Researcher: The site on PrtN, a pyocin activator protein from Pseudoalteromonas, mixes greasy helical surface with polar side chains and exposed backbone. How can a nanobody cover the grease while satisfying the polar groups?

The target is: MTANSDGSKDMYMLAEDFETQLLRLYGSPVLSGENLSTALGYSSLDAFRQAIHRKTVPVPLYTMENRRGRYAYVKDVADFLATMSHKQP

The starting nanobody is: QVQLVESGGGLVQSGDSLRLSCTASGRISDFWSVGWYRQAPGKRRELVADIFVGGLTAYADSVKGRFTISRDNTKDTVYLQMNSLKPEDTAVYYCNAMKGFDEPGYWGKGTQVTVSS

Structure prediction before any mutation:
Amino acid sequence: MTANSDGSKDMYMLAEDFETQLLRLYGSPVLSGENLSTALGYSSLDAFRQAIHRKTVPVPLYTMENRRGRYAYVKDVADFLATMSHKQP
Amino acid sequence: QVQLVESGGGLVQSGDSLRLSCTASGRISDFWSVGWYRQAPGKRRELVADIFVGGLTAYADSVKGRFTISRDNTKDTVYLQMNSLKPEDTAVYYCNAMKGFDEPGYWGKGTQVTVSS
Repeated sequence: MTANSDGSKDMYMLAEDFETQLLRLYGSPVLSGENLSTALGYSSLDAFRQAIHRKTVPVPLYTMENRRGRYAYVKDVADFLATMSHKQP
Repeated sequence: QVQLVESGGGLVQSGDSLRLSCTASGRISDFWSVGWYRQAPGKRRELVADIFVGGLTAYADSVKGRFTISRDNTKDTVYLQMNSLKPEDTAVYYCNAMKGFDEPGYWGKGTQVTVSS
């Protein structure tokens, strides 16, 4: 399935590629902890935890019953990474 | 204060290969992402390829299958191998690096790649 190339198509294709790569790398549809922190580009787990407190994490975060901490879907992380690959000075 | 220095640009013929290097004044392993962008005259700067920590990569559709980005932490360098070059690849190629999502990125001064038909 394809459409004529433009910014939206390019970002969609990048996001799908990132999703595939993240699933292969981590083996899970969700990321948490240090893996999530690293994938989102935080310099440390403490920086990530502060961002959670300040509500500045750039992807939706979820809690799960009987599990501690915050989780993000690989798809949402992939969308974020696709955005970060469209940089201008 | 990190400096990024691109090298390896030049004039080549259609179908040729070229390898660009981006060398950091600090350790390249400290960067969350390093990427290549290009700008042809009269056009916006566009993604060519990015490599993120963990080995995740992104490529513009126009270069997929022809270009390969790689990171060599022992040489503090990120490479762009450009095969099957086309006149449409003619541009100034810039290296970009980010230490983290929440920090400013760094840009090199660029290296010219010119592909004649």

Modeller: Every structure and binding effect here comes from prediction, not from laboratory measurement. Numbering runs sequentially along each chain, with no antibody scheme. Each mutant of the nanobody is compared with the parent, the best design so far.

Researcher: In CDR2, Thr57 hydrogen-bonds through its backbone to target Gln21. What does Thr57 to Ile do?

Modeller: Predicted binding is about the same, so the parent stays. The bond survives, presumably because it needs no particular side chain.

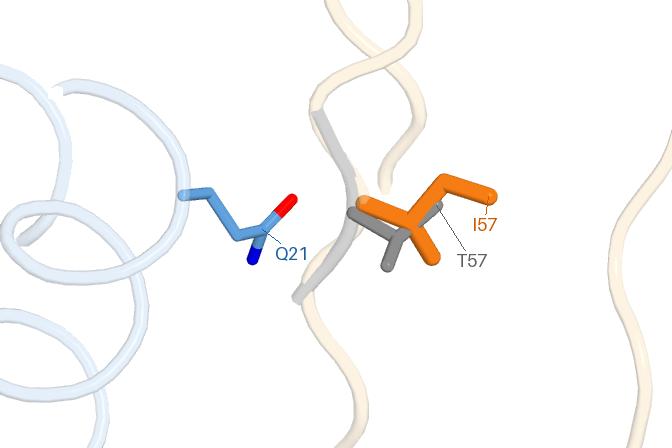
Thr57 to Ile beside target Gln21, with the old side chain gray, the new one orange and target residues blue. In every panel, a dashed line is a polar contact in that particular model; the text goes by what most predictions agree on, which may be fewer bonds.

Researcher: Next come Phe52 to Leu, Gly55 to Pro and Leu56 to Arg. Phe52 rests on target Phe18 and Leu81, Gly55 grazes Gln21, and Leu56 lies against Phe18, Gln21 and Leu22.

Modeller: Predicted binding is far weaker, with no reliable pose. A charge on a greasy patch could be responsible, but so could the lost ring or a stiffened loop.

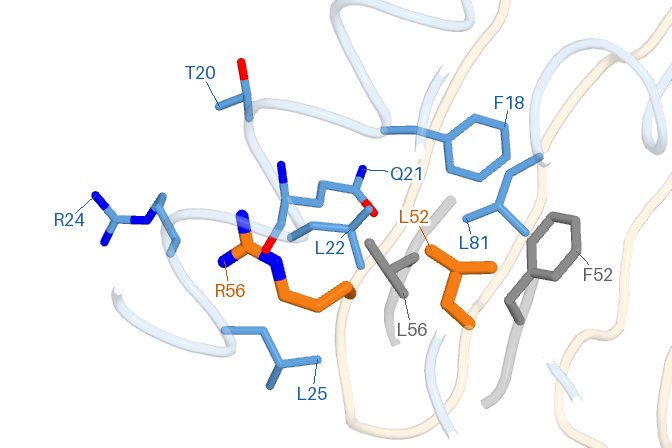
Leu56 to Arg and Phe52 to Leu, with target Phe18, Gln21, Leu22 and Leu81.

Researcher: And Phe52 to Leu alone?

Modeller: It is expected to reduce affinity. Leucine still reaches target Phe18 and Leu81, but the binder's Trp32 leaves target Phe80 and shifts a backbone bond from Ala39 to Leu40. The ring probably fills this space better.

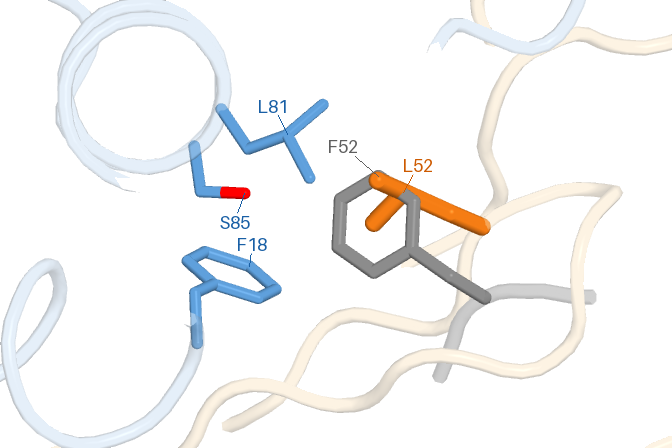
Phe52 to Leu, with target Phe18, Leu81 and Ser85.

Researcher: Take Asp50 to Gly, Thr57 to Ile and Gly100 to Leu. Asp50 hydrogen-bonds to target Ser85, Thr57 bonds to Gln21, and Gly100 brushes Gly41.

Modeller: Predicted affinity hardly moves, and the parent stays. The Ser85 bond disappears while the binder's Phe52 gains contact there, so that bond seems dispensable in this combination.

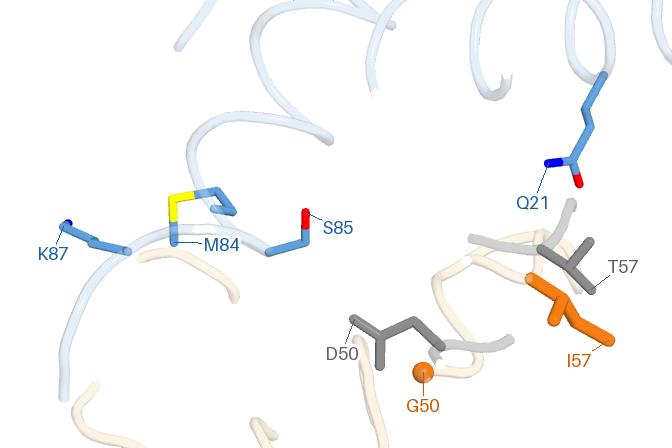
Thr57 to Ile and Asp50 to Gly, with target Gln21 and Ser85.

Researcher: Glu103 in CDR3 has no lasting target contact. What about Glu103 to Tyr?

Modeller: No real change in binding is predicted. Tyrosine only skims target Ser43, apparently too peripheral to matter.

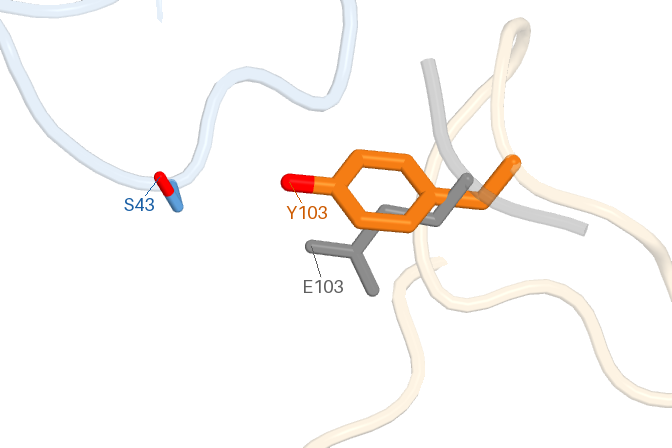
Glu103 to Tyr near target Ser43.

Researcher: Consider Leu56 to Lys, Tyr59 to Phe and Gly100 to Pro. Leu56 covers target Phe18 and Leu22, while Tyr59 and Gly100 graze Leu14 and Gly41 respectively.

Modeller: These are expected to reduce affinity sharply, and no dependable pose emerges. Lysine may suit that hydrophobic patch poorly, though proline could also distort CDR3.

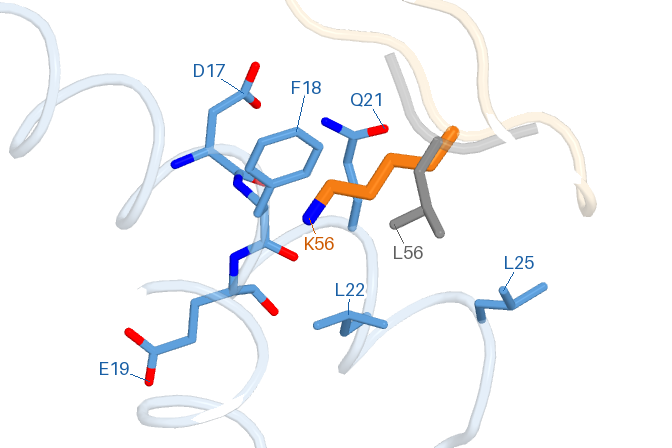
Leu56 to Lys overlaid on the parent's pose, with target Phe18, Gln21 and Leu22.

Researcher: What if Leu56 to Lys comes with Asp50 to Ala and Tyr59 to Trp, changing the partners of target Ser85 and Leu14 too?

Modeller: Predicted binding is again far weaker, without a trustworthy pose. A positive charge at 56 is the common suspect, although it never appears alone.

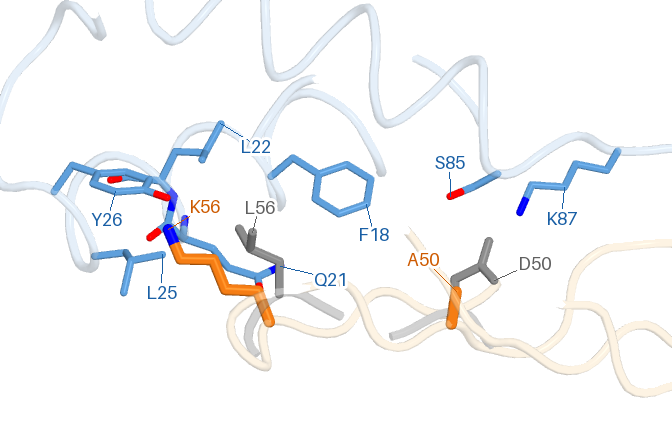
Leu56 to Lys and Asp50 to Ala overlaid on the parent's pose, with target Phe18, Leu22 and Ser85.

Researcher: Phe101 in CDR3 sits against target Tyr42, Pro58 and Phe80. How does Phe101 to Lys fare?

Modeller: Predicted binding is stronger, and this becomes the parent. Lysine keeps those contacts and adds a backbone-to-backbone hydrogen bond with target Gly41. Its flexible hydrocarbon stem probably covers the patch while letting the loop settle closer.

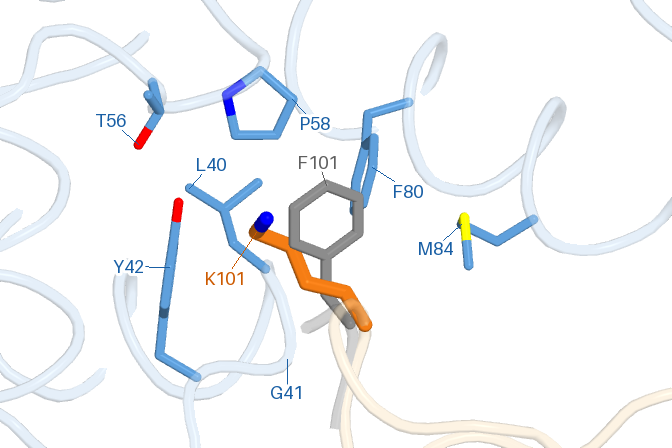
Phe101 to Lys, with target Gly41, Tyr42, Pro58 and Phe80.

Researcher: Ala58 in CDR2 touches target Phe18. What follows from Ala58 to Gln?

Modeller: Predicted affinity falls steeply. Glutamine meets target Leu14 instead, the pose shifts, and the binder's Trp32 loses its bonds to the backbone of target Thr38 and Ala39. The side chain is probably too long here.

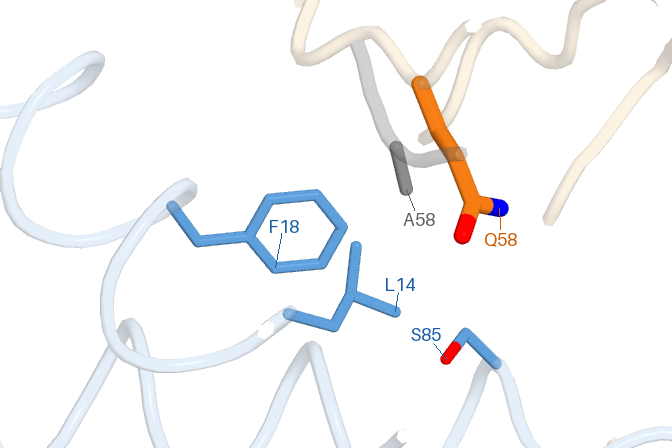
Ala58 to Gln, with target Leu14, Phe18 and Ser85.

Researcher: Now Phe31 to Leu, Gly54 to Ile and Ala58 to Ser. Phe31 has no stable contact, Gly54 skims target Leu25, and Ala58 touches Phe18.

Modeller: Together they are expected to enhance affinity, and all pass into the new parent. Ile54 settles on target Thr38 and Ala39, Ser58 keeps Phe18, and Leu31 stays clear. The binder's Tyr37 trades target Ser85 and Lys87 for Pro89. Extra coverage by Ile54 is a plausible cause, but no mutation is isolated.

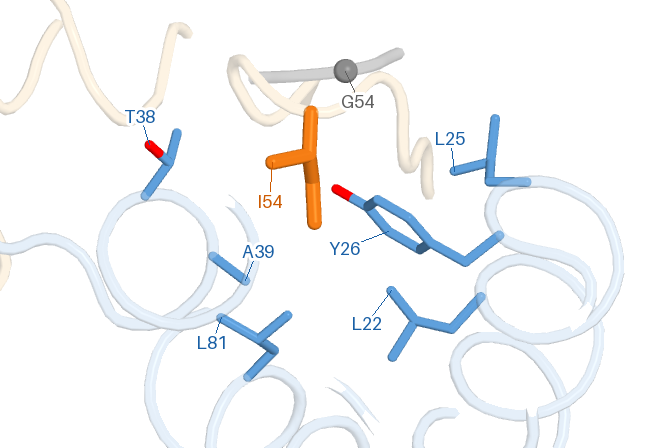
Gly54 to Ile, with target Leu25, Thr38 and Ala39.

Researcher: With Ser58 against target Phe18, what does Ser58 to Asn do?

Modeller: Predicted binding holds level, so serine stays. Asparagine keeps Phe18, reaches Leu14 and hydrogen-bonds to Ser85. It seems short enough to fit, but the added contacts bring no evident gain.

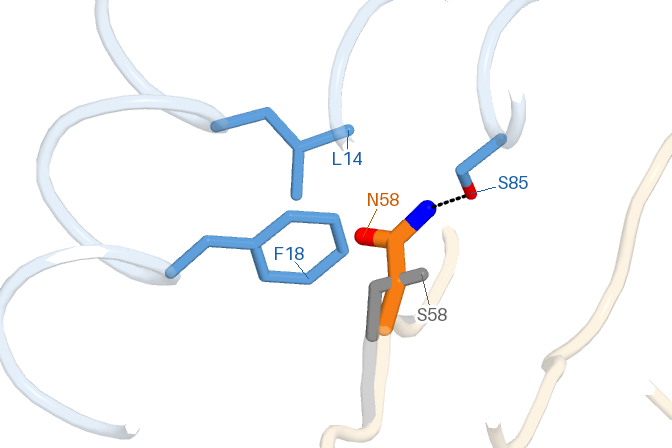
Ser58 to Asn, with target Leu14, Phe18 and Ser85.

Researcher: Try Phe52 to Leu, Gly55 to Met and Lys101 to Trp. Phe52 covers target Phe18 and Leu81, Gly55 brushes Gln21 and Leu25, and Lys101 bonds to Gly41.

Modeller: Much weaker binding is predicted, with no credible pose. Leu52 is already unfavorable alone, and the two bulkier replacements may add crowding.

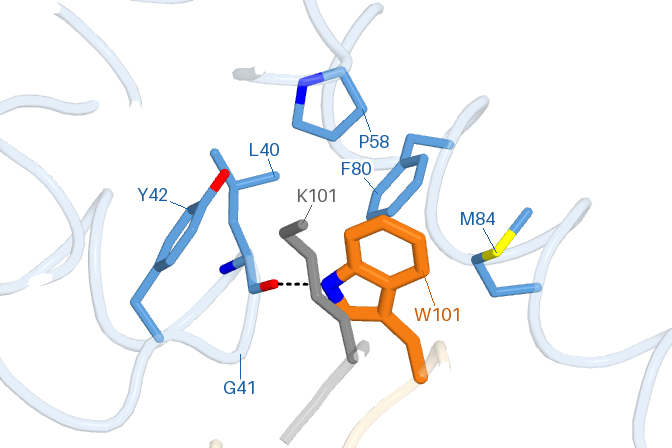
Lys101 to Trp, with target Gly41, Tyr42, Pro58 and Phe80.

Researcher: Met98 initially touches target Lys87, but has no steady partner in this parent. And Met98 to Gln?

Modeller: Expected affinity is essentially unchanged. Glutamine finds no partner either.

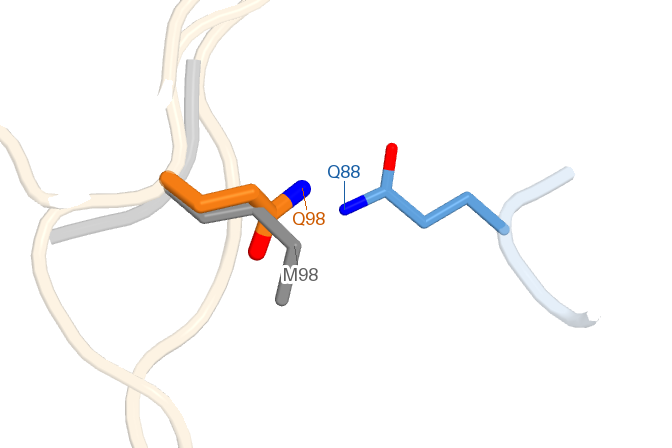
Met98 to Gln near target Gln88.

Researcher: Lys101 lies along target Gly41, Tyr42, Pro58 and Phe80. What about Lys101 to Glu?

Modeller: Predicted binding is far weaker. Glutamate only grazes the patch, and the Gly41 bond is gone. Since both phenylalanine and lysine fit, glutamate's shorter nonpolar stem and negative charge are likely liabilities.

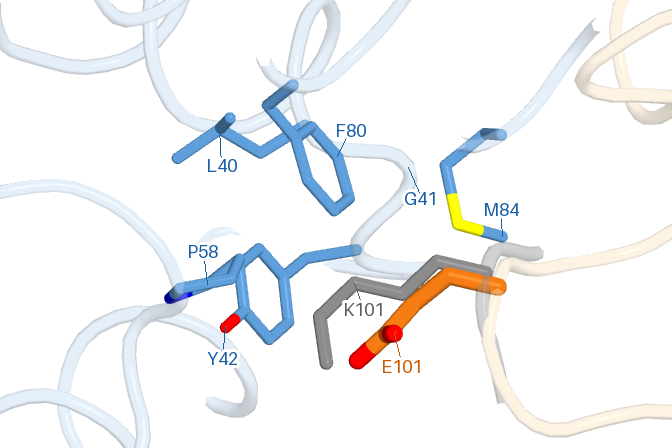
Lys101 to Glu, with target Gly41, Tyr42, Pro58 and Phe80.

Researcher: Next are Asp50 to Asn, Phe52 to Trp and Thr57 to Ser, at the contacts with target Ser85, Phe18 and Leu81, and Gln21 respectively.

Modeller: The prediction shows similar affinity, so the parent stays. Asn50 drops the Ser85 bond, Trp52 covers Leu81 and Met84, and Ser57 retains the backbone bond. Another aromatic seems acceptable at 52, at least in this company.

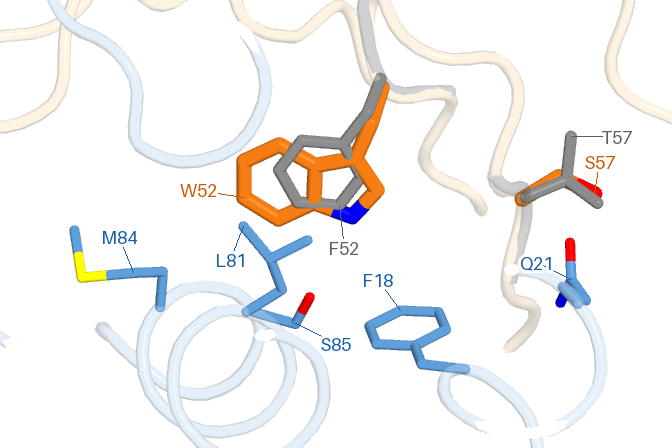
Phe52 to Trp and Thr57 to Ser, with target Phe18, Gln21, Leu81 and Met84.

Researcher: Trp32 in CDR1 bonds to the backbone of target Ala39 and nestles among Leu40, Gly41, Phe80, Leu81 and Met84. What does Trp32 to Lys do?

Modeller: It is expected to reduce affinity drastically, leaving no reliable pose. Lysine presumably cannot replace a broad ring that both fills a greasy hollow and donates a hydrogen bond.

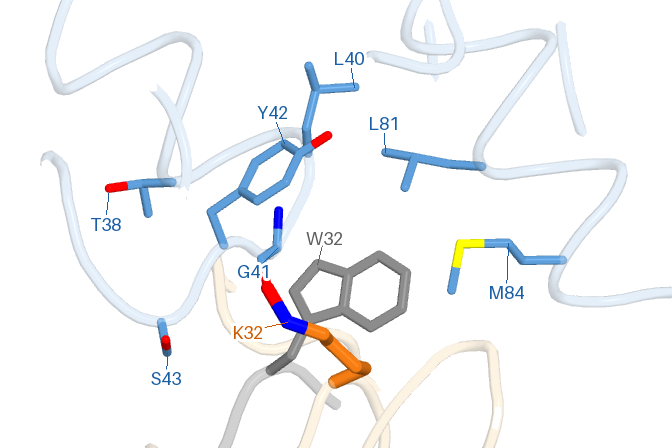
Trp32 to Lys, with target Thr38, Leu40, Leu81 and Met84.

Researcher: Consider Leu56 to Phe, Ser58 to Arg and Lys101 to Ser. The first two positions touch target Phe18, and the third runs from Gly41 to Phe80.

Modeller: Predicted binding weakens greatly, and the pose is uncertain. Arginine may crowd position 58 as glutamine seems to, and serine lacks lysine's reach, but the effects cannot be separated.

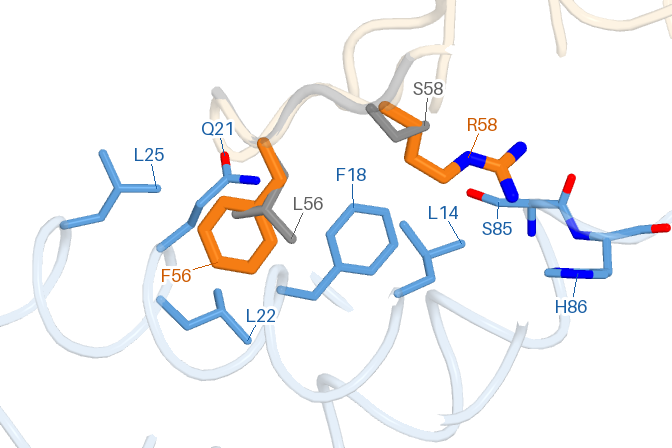
Ser58 to Arg and Leu56 to Phe overlaid on the parent's pose, with target Leu14, Phe18 and Leu22.

Researcher: Gly100 just brushes target Gly41. How about Gly100 to Ala?

Modeller: Predicted affinity stays much the same, and glycine remains. Alanine skims target Gly41 and Ser43, while the binder's Lys101 slips off target Phe80.

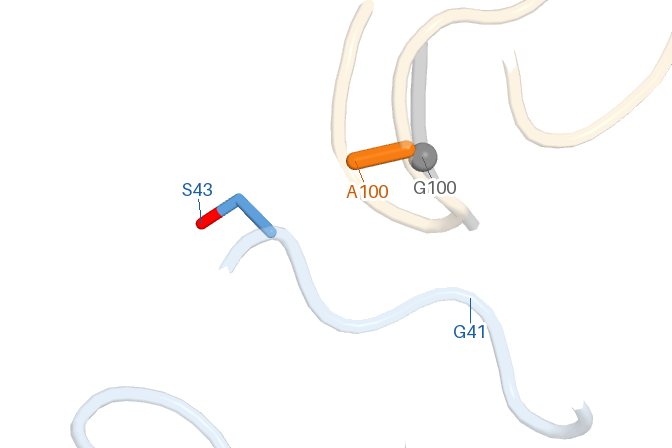
Gly100 to Ala, with target Gly41 and Ser43.

Researcher: Ser33 in CDR1 has no steady contact in this parent. What does Ser33 to Leu do?

Modeller: This is expected to enhance affinity, and it is kept. Leucine makes only glancing contact with target Met84, so the contacts do not really explain the gain.

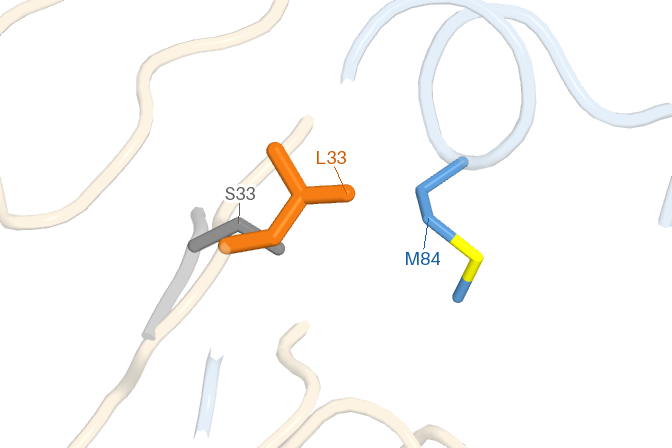
Ser33 to Leu near target Met84.

Researcher: Which design is best overall?

Modeller: That last mutant, whose predicted binding is far stronger than the start's, with a confidently modelled interface. It carries Phe31 to Leu, Ser33 to Leu, Gly54 to Ile, Ala58 to Ser and Phe101 to Lys.

Its sequence is: QVQLVESGGGLVQSGDSLRLSCTASGRISDLWLVGWYRQAPGKRRELVADIFVIGLTSYADSVKGRFTISRDNTKDTVYLQMNSLKPEDTAVYYCNAMKGKDEPGYWGKGTQVTVSS

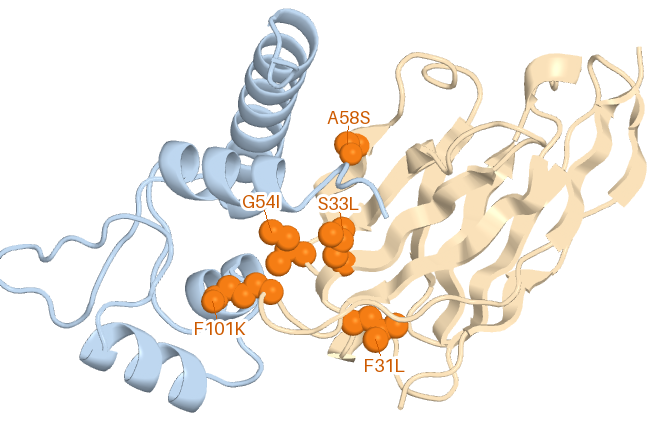
The whole final complex, with the target pale blue, the binder pale orange and side chains that differ from the start as orange spheres.

Researcher: What does this target want from a binder?

Modeller: The predictions favor tryptophan at 32, filling the hollow by target Leu40, Phe80, Leu81 and Met84 while bonding to nearby backbone. They favor an aromatic at 52 over target Leu81, and lysine at 101 along target Tyr42, Pro58 and Phe80. Position 58 suits a short side chain, and leucine at 33 helps for unclear reasons. Ile54 on target Thr38 and Ala39, and Leu56 on target Phe18 and Leu22, look worth keeping, though neither is isolated. Positions 57, 98 and 103 tolerate the substitutions tried.

The predictions argue against lysine at 32, leucine at 52, long side chains at 58, glutamate at 101 and, less certainly, positive charge at 56.